# Editing a nanobody against a Poribacteria endonuclease

The target, an mRNA-degrading endonuclease from a Poribacteria bacterium: MVSSTLYSGDYIPVRGDVVEINLDPQQGSEIRKRRPAVVVSSWNFNLRQNIAVVCPITRTVRGIAFEVPIPDGLPVDGVIRVDQVKSLDWGARGVKYLCYLPDEIIDIVSDKIEAIIWGE

The starting nanobody: QVQLVESGGGLVQAGGSLRLSCTASGRTISEFGMAWFRQAPGKERDRVSAINRDGSATWYHDSVKGRFTISRDNAKNTVYLQMNSLKPEDTAVYYCAAQGPTRSDYYGRNIYWGQGTQVTVSS

A model of the two together, with the target as the first chain:
């Protein structure tokens, strides 16, 4: 019996999408720790490099300046941890599309990444 | 919506060449990143190659680099896969797919699929 049409290999990450992806360095056999994350790298980059740059989403709120709240009305909730931005091989880790974020939220995330890199 | 129809598949001897075409109707392919996938019997579907909207960026699976070339002609609403130096391992059903590289606000999904075309490479 055949799998979903939107599992890994079928979907190339798009900037602004929220995806479910394995964020752990190793893959456990019994528990696959897939977490929501927002894609911040462009489709062209993700395609060419087989890599995506993502920010994890967590329900654990610490109240730091690099947390961006997820808007109400989406199938995910919590905060985007821009301070935990990371580069992942999305093809090898499996990626599943969940939803997309409003442009203004992605702009805020991008501004905070810029501040991390250049803010000094 | 968009409909994708693949053509150009067939039987070819190892070392030979085929050119696959995927023609779209309903929407212009200029709106989409385009990709070719393949699925051999008993295996999962694999991404073979992909190309962005204006053709400035391409991607190839390691197993086909140097042998396959993806291209697009937006005016003809068609994407191509030139397959050279074919091997028996290339035998599969080849699928054309269209993915919106930006948000999908009209359809709720980012990927549209053709019905596939069979490629068989004999030794």
């Amino acid at each position: 019996m055949v799998s979903s049409t939107l599992y890994s290999g079928d979907y190339i990450p798009v900037r602004g999408d929220v995806v479910e992806i394995n964020l752990d360095p190793q893959q456990g056999s019994e528990i696959r720790k897939r977490r929501p994350a927002v894609v911040v790298s462009s489709w062209n980059f993700n395609l060419r490099q087989n890599i995506a740059v993502v920010c994890p989403i967590t329900r654990t709120v610490r109240g730091i300046a690099f947390e961006v709240p997820i808007p109400d009305g989406l199938p995910v909730d919590g905060v985007i941890r821009v301070d935990q931005v990371k580069s992942l091989d999305w093809g090898a880790r499996g990626v599943k599309y969940l939803c997309y974020l409003p442009d203004e939220i992605i702009d805020i995330v991008s501004d905070k990444i810029e501040a991390i890199i250049w803010g000094e | 919506q968009v409909q994708l129809v693949e053509s150009g598949g067939g039987l070819v001897q190892a070392g030979g060449s085929l050119r696959l075409s995927c023609t779209a109707s309903g929407r212009t392919i200029s709106e989409f990143g385009m990709a070719w996938f393949r699925q051999a019997p008993g295996k999962e579907r694999d991404r073979v190659s992909a190309i962005n909207r204006d053709g400035s960026a391409t991607w190839y699976h390691d197993s086909v680099k140097g042998r396959f070339t993806i291209s697009r002609d937006n005016a003809k609403n068609t994407v191509y896969l030139q397959m050279n130096s074919l091997k028996p391992e290339d035998t599969a059903v080849y699928y054309c797919a269209a993915q919106g590289p930006t948000r999908s606000d009209y359809y709720g999904r980012n990927i549209y699929w053709g019905q596939g075309t069979q490629v068989t490479v004999s030794s």

The site includes target loop residues from Val2 to Val14, helical Gly9, Asp10, Trp43, Asn44, Leu47, Arg48 and Asp103, and strand residues Asp17, Tyr97 and Tyr100. All structures and changes in binding here are computed, not measured.

Numbering is sequential along each chain, rather than by an antibody scheme. Residues are the binder's unless marked as the target's. Each variant is built on, and compared with, the best design so far.

## The CDR loops

What does Gly33Trp + Asn52Ile + Gln99Val + Arg103Met do? These edits span all three CDRs of the starting design, which has no reliable placement on the target and so no known contacts. The variant ranks lower. It cannot be placed either, leaving no structural explanation.

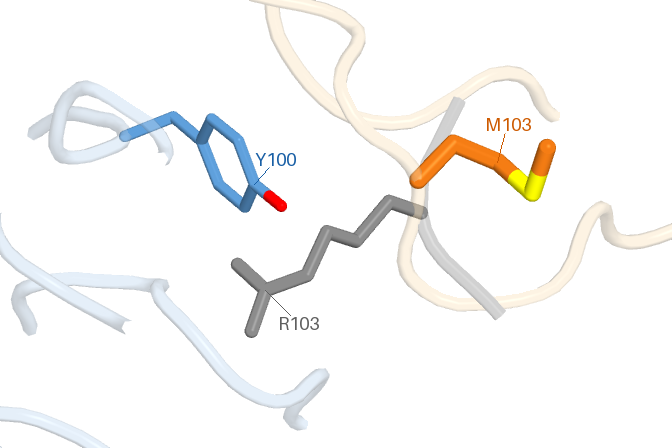
Arg103Met near target Tyr100, with the old binder overlaid on the new pose, the old side chain gray, the new one orange and target residues blue. The close-ups each come from a single predicted structure, whose polar contacts are dashed; some don't hold up in repeat predictions, and the text doesn't count them.

How does Ala57Val + Ser104Arg + Arg109Tyr fare, with one edit in CDR2 and two in CDR3 of the same unplaced design? Predicted binding is improved, and all three are carried forward. A defined pose appears: Val57 rests against target Asn44 and Arg48, while Arg104 lies against target Val14 and forms a salt bridge with target Asp17. Tyr109 has no consistent partner. Added nonpolar surface and a charge pair may anchor the loops, though neither is tested alone.

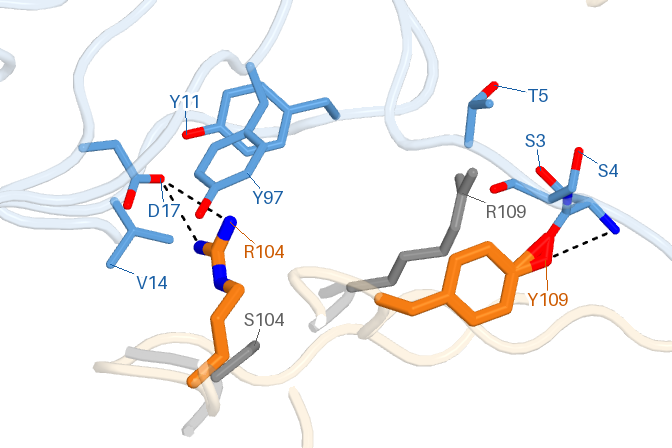
Arg109Tyr and Ser104Arg, with target Tyr11, Val14, Asp17 and Tyr97.

## Around target Trp43 and Leu47

What follows from Asn52Phe + Gly108Leu + Ile111Leu? Asn52 sits against target Trp43, Gly108 has no regular contact, and Ile111 meets target Leu6, Asp10 and Tyr11. Predicted affinity is much lower. The pose becomes uncertain, perhaps because phenylalanine crowds the target helix or leucine fits differently from β-branched isoleucine.

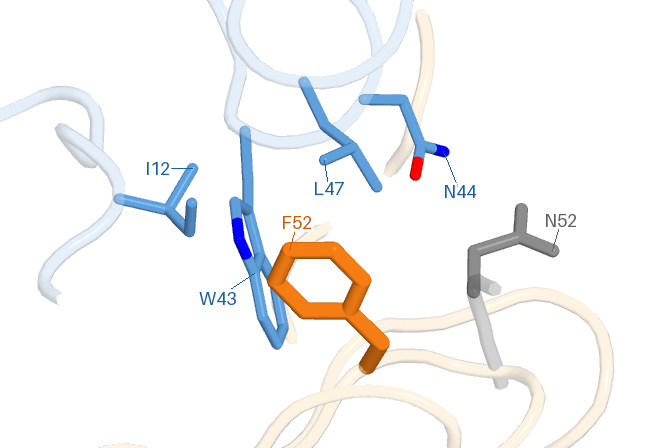
Asn52Phe, with target Ile12, Trp43, Asn44 and Leu47.

What about Ala50Ser + Tyr112Thr? Ala50 in CDR2 touches target Leu47, while Tyr112 in CDR3 makes no lasting contact. This variant ranks far lower. No dependable pose remains. A hydroxyl may be ill suited beside leucine, or Tyr112 may have supported the loop's shape.

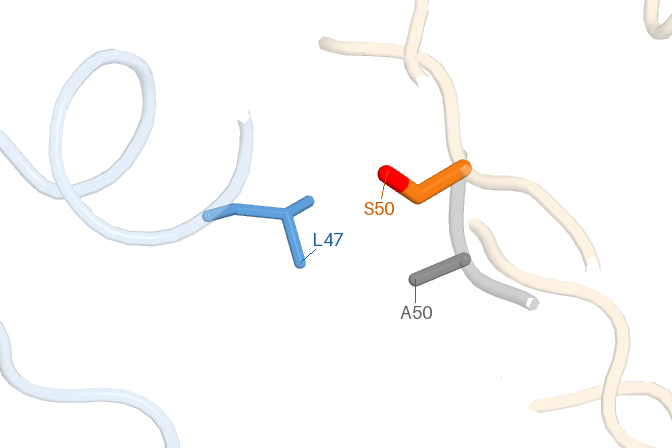
Ala50Ser beside target Leu47.

How does Pro101Lys + Arg104Lys + Tyr106Trp compare? In CDR3, Pro101 leans on target Trp43, Arg104 pairs with target Asp17, and Tyr106 grazes target Tyr100. Predicted binding is sharply reduced. The binder cannot be located reliably. Lys101 may put charge against a nonpolar patch, and Lys104 keeps arginine's charge without its broad hydrogen-bonding group.

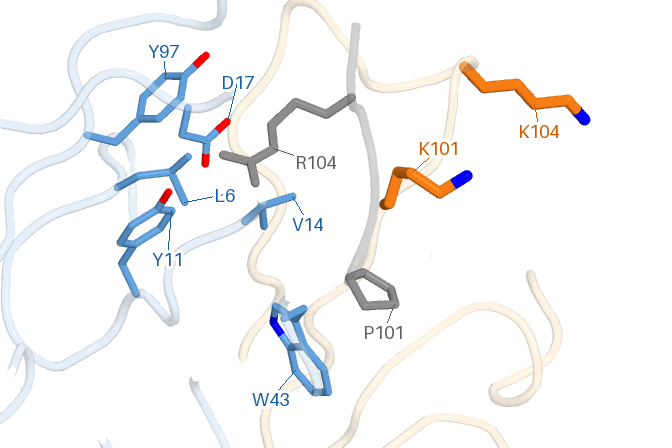
Pro101Lys and Arg104Lys overlaid on the earlier pose, with target Val14, Asp17 and Trp43.

## CDR3 and its neighbors across the site

What happens with Ile51Glu + Arg103Tyr + Ile111Leu? Ile51 in CDR2 brushes target Trp43 and Leu47, Arg103 forms a salt bridge with target Asp103, and Ile111 meets target Leu6, Asp10 and Tyr11. The variant underperforms badly in silico. Its placement is unresolved. Tyrosine cannot keep the charge pair, and glutamate may disturb a position that usually faces the nanobody's core.

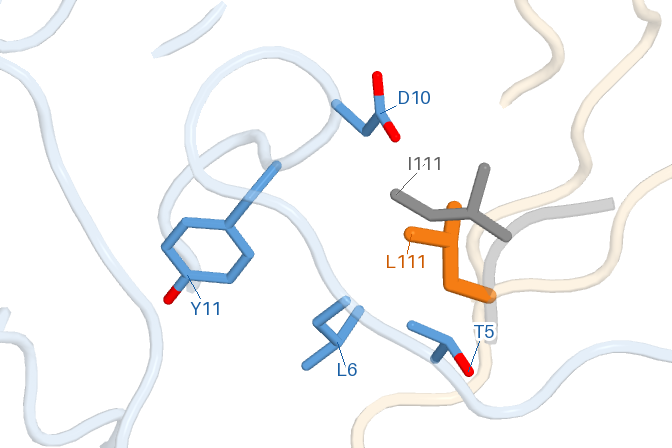
Ile111Leu, with target Thr5, Leu6, Asp10 and Tyr11.

Where does Trp59Phe + Thr102Val + Ile111Tyr rank? Trp59 in CDR2 covers target Leu47, Thr102 just reaches target Val14, and Ile111 has the contacts above. It ranks much lower. The model no longer settles on a pose. A smaller ring may cover the leucine less well, or tyrosine may overfill the space at 111.

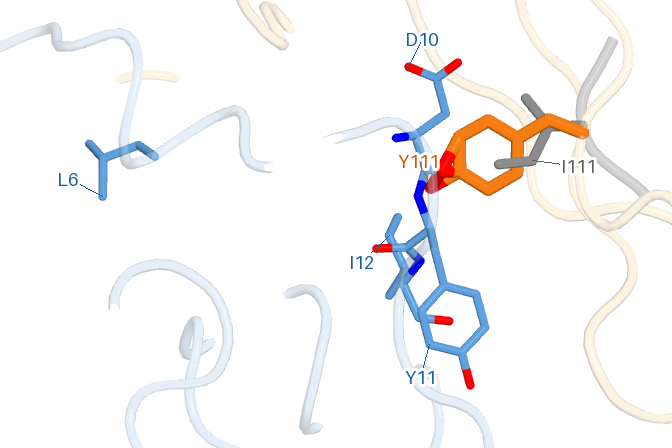
Ile111Tyr, with target Leu6, Asp10, Tyr11 and Ile12.

What is the effect of Arg103Tyr + Arg104Leu? These arginines pair with target Asp103 and Asp17, respectively. Predicted affinity falls steeply. No clear pose survives, and since neither replacement can form a salt bridge, the loop's positive charge probably matters.

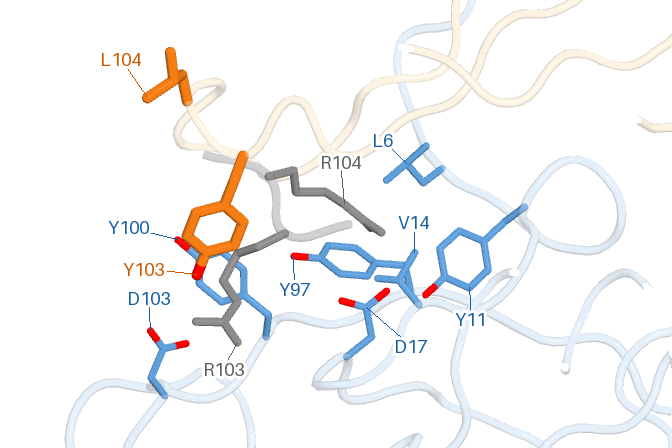
Arg103Tyr and Arg104Leu overlaid on the earlier pose, with target Val14, Asp17, Tyr100 and Asp103.

## Near target Ile12 and Val14

What does Gly33Thr + Asn52Gln + Gln99Asn + Gly108Ser bring? Gly33 in CDR1 skims target Trp43, Asn52 rests on it, Gln99 hydrogen-bonds to the backbone of target Ile12, and Gly108 is unengaged. Predicted binding is greatly reduced. The placement becomes unreliable. Asparagine may be too short for Gln99's bond, while the other edits all add bulk.

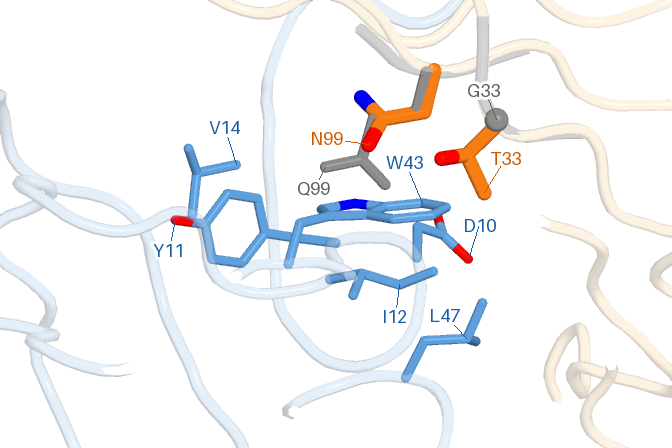
Gln99Asn and Gly33Thr overlaid on the earlier pose, with target Ile12, Val14 and Trp43.

How does Gly33Lys + Thr102Val + Arg104Tyr + Tyr109Ser perform? Gly33 and Thr102 lightly touch target Trp43 and Val14, respectively, Arg104 pairs with target Asp17, and Tyr109 lacks a stable partner. It underperforms by a wide margin in silico. The pose is lost, plausibly through removal of the salt bridge or crowding by Lys33.

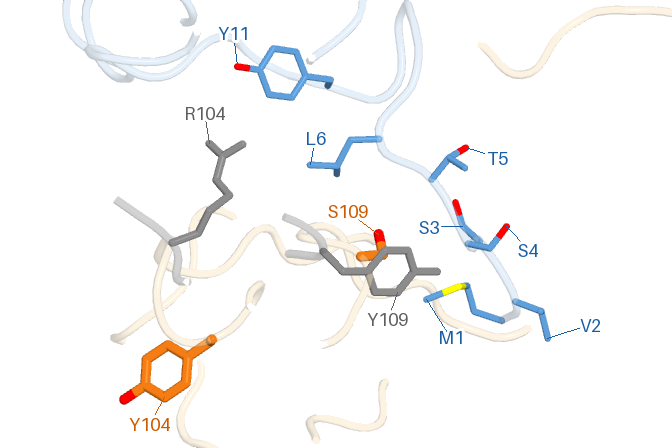
Arg104Tyr and Tyr109Ser overlaid on the earlier pose, with target Ser3, Thr5, Leu6 and Tyr11.

What comes of Trp59Ser + Gly100Trp + Gly108Phe + Tyr112Leu? Trp59 covers target Leu47, Gly100 grazes target Val14, and the other two make no persistent contact. The variant ranks far lower. Its position cannot be established. Serine gives up the cover over leucine, and large rings replacing glycines may distort CDR3.

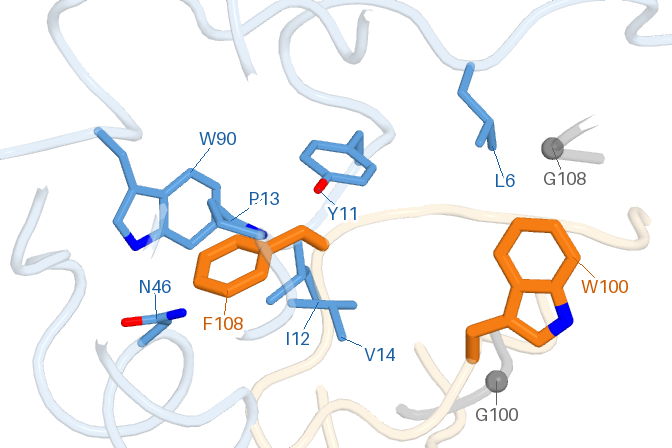
Gly100Trp and Gly108Phe overlaid on the earlier pose, with target Tyr11, Ile12, Val14 and Trp90.

And Gln99Met + Thr102Tyr? Gln99 lies against target Ile12 and bonds to its backbone, while Thr102 is at the edge of target Val14. Predicted affinity is far lower. No trustworthy pose emerges. Methionine has similar length but no amide, so the missing hydrogen bond is a plausible cause, as is the bulk of Tyr102.

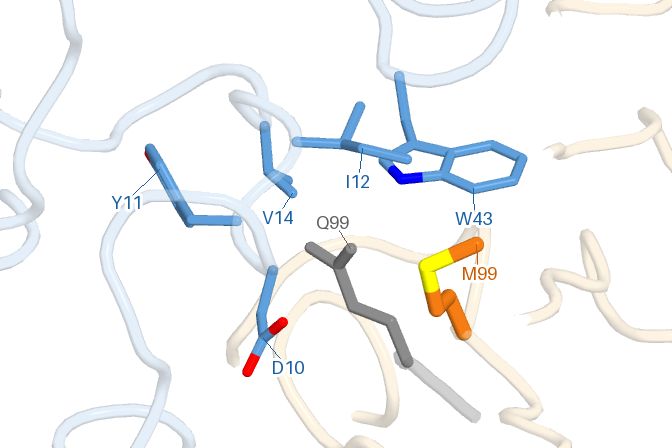
Gln99Met, with target Asp10, Ile12, Val14 and Trp43.

What results from Tyr107Asn + Asn110Phe, at two CDR3 positions without consistent target contacts? Predicted binding is greatly improved, and both edits are carried forward. The pose shifts. Asn107 meets target Val14, while Phe110 settles against target Ile12 and Trp43 and makes a backbone-to-backbone hydrogen bond with target Asp10. Gly108 bonds likewise to target Ile12, whose bond to Gln99 is lost, and Arg103 gains a bond to the backbone of target Leu101. Burying a ring while pairing the backbones could explain the gain, though the two edits are not separated.

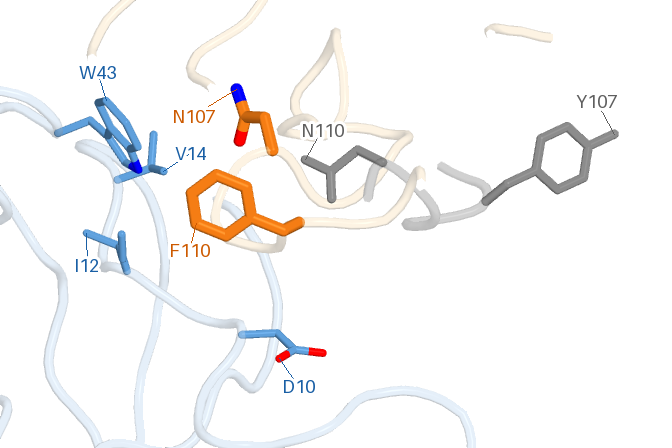
Asn110Phe and Tyr107Asn, with the old binder overlaid on the new pose, and target Asp10, Ile12, Val14 and Trp43.

## From target Asp10 to Tyr100

How does Ile51Tyr + Gly108His + Tyr109Pro + Phe110Met compare? Ile51 brushes target Trp43, Gly108 and Phe110 make the backbone bonds just described, and Tyr109 now lies against target Leu6, Asp10, Tyr11 and Tyr97. The variant ranks much lower. Its pose is indeterminate. Two aromatic contacts are removed, and proline may bend the segment that pairs with the target.

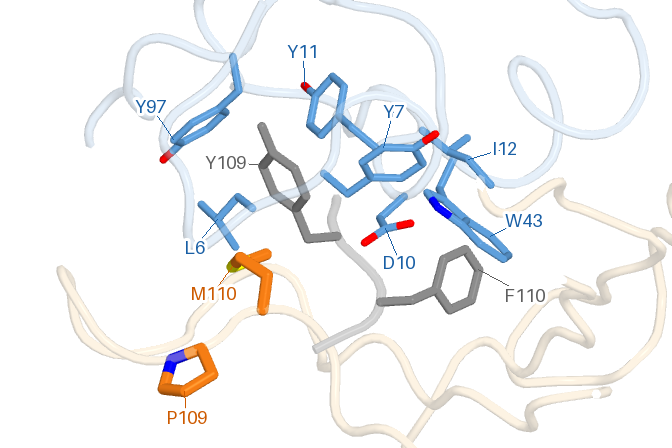
Tyr109Pro and Phe110Met overlaid on the earlier pose, with target Leu6, Asp10, Tyr11, Ile12, Trp43 and Tyr97.

What does Arg103Gly + Arg104Ile + Phe110Ile do? Arg103 engages target Tyr100, Leu101 and Asp103, Arg104 now only skims target Tyr100, and Phe110 rests on target Ile12 and Trp43. Predicted binding is strongly reduced. The binder has no secure placement. Both arginine charges are gone, and isoleucine may fill the ring's space poorly.

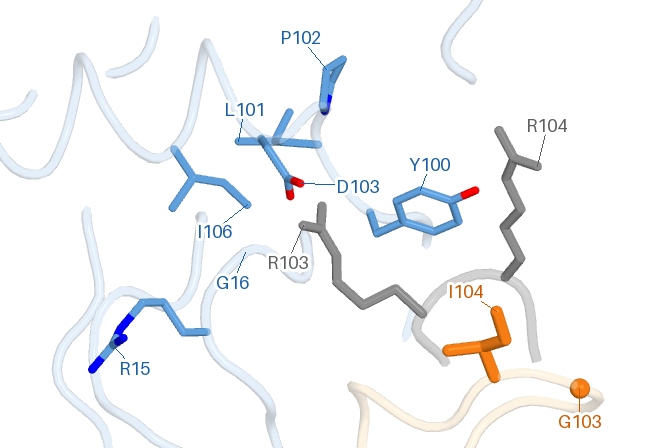
Arg103Gly and Arg104Ile overlaid on the earlier pose, with target Tyr100, Leu101 and Asp103.

What happens with Thr28Ser + Asn52Ser + Pro101Leu + Tyr106Glu? Thr28 in CDR1 and Pro101 have no regular partner here. Asn52 touches target Trp43 and hydrogen-bonds to target Asn44, and Tyr106 rests on target Tyr97. The variant outperforms the best design so far in silico, and its edits are kept. Leu101 lies against target Val14 and Trp43, Ser52 only brushes the helix, and Ser28 and Glu106 are unengaged. The pose shifts again: framework Phe37 and Arg47 reach target Gly9, and Glu44 reaches target Tyr7, while Arg103 leaves target Tyr100 and Leu101. Leucine probably suits the nonpolar patch where lysine may not, but no edit is isolated.

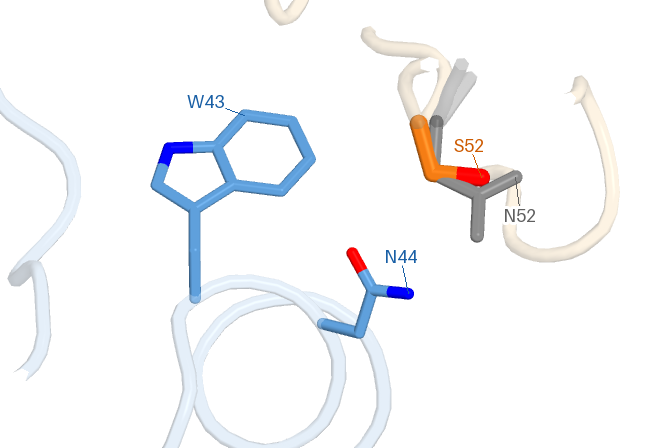
Asn52Ser, with target Trp43 and Asn44.

## The whole interface

This design is the overall best, ranking far above the start with a confidently predicted interface: QVQLVESGGGLVQAGGSLRLSCTASGRSISEFGMAWFRQAPGKERDRVSAISRDGSVTWYHDSVKGRFTISRDNAKNTVYLQMNSLKPEDTAVYYCAAQGLTRRDENGYFIYWGQGTQVTVSS

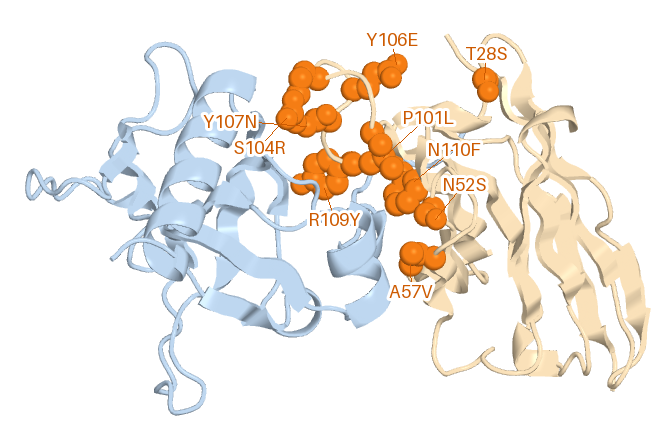
The final complex, with the target pale blue, the binder pale orange and side chains that differ from the start as orange spheres.

The predictions favor a CDR3 that combines nonpolar side chains with backbone hydrogen bonds. Leu101 covers target Val14 and Trp43, Tyr109 meets target Leu6, Tyr11 and Tyr97, and Phe110 rests on target Ile12 while bonding to the backbone of target Asp10. Amides supply polar links, from Gln99 to target Ile12 and Trp43 and from Asn107 to target Asp17. Positive charge is favored too: Arg104 now pairs with target Asp103, and framework Arg45 with target Asp10.

In CDR2, small Ala50 and broad Trp59 cover target Leu47, while Val57 meets target Asn44 and Arg48. Framework Phe37, Glu44, Arg47, Tyr95 and Trp113 extend the contact along the target's N-terminal stretch.

The predictions disfavor variants that replace Arg104 or Gln99, shrink the rings at 59, 109 or 110, or enlarge positions 33, 52 or 108. Because the edits always come in groups, these are patterns across variants rather than established single-residue effects.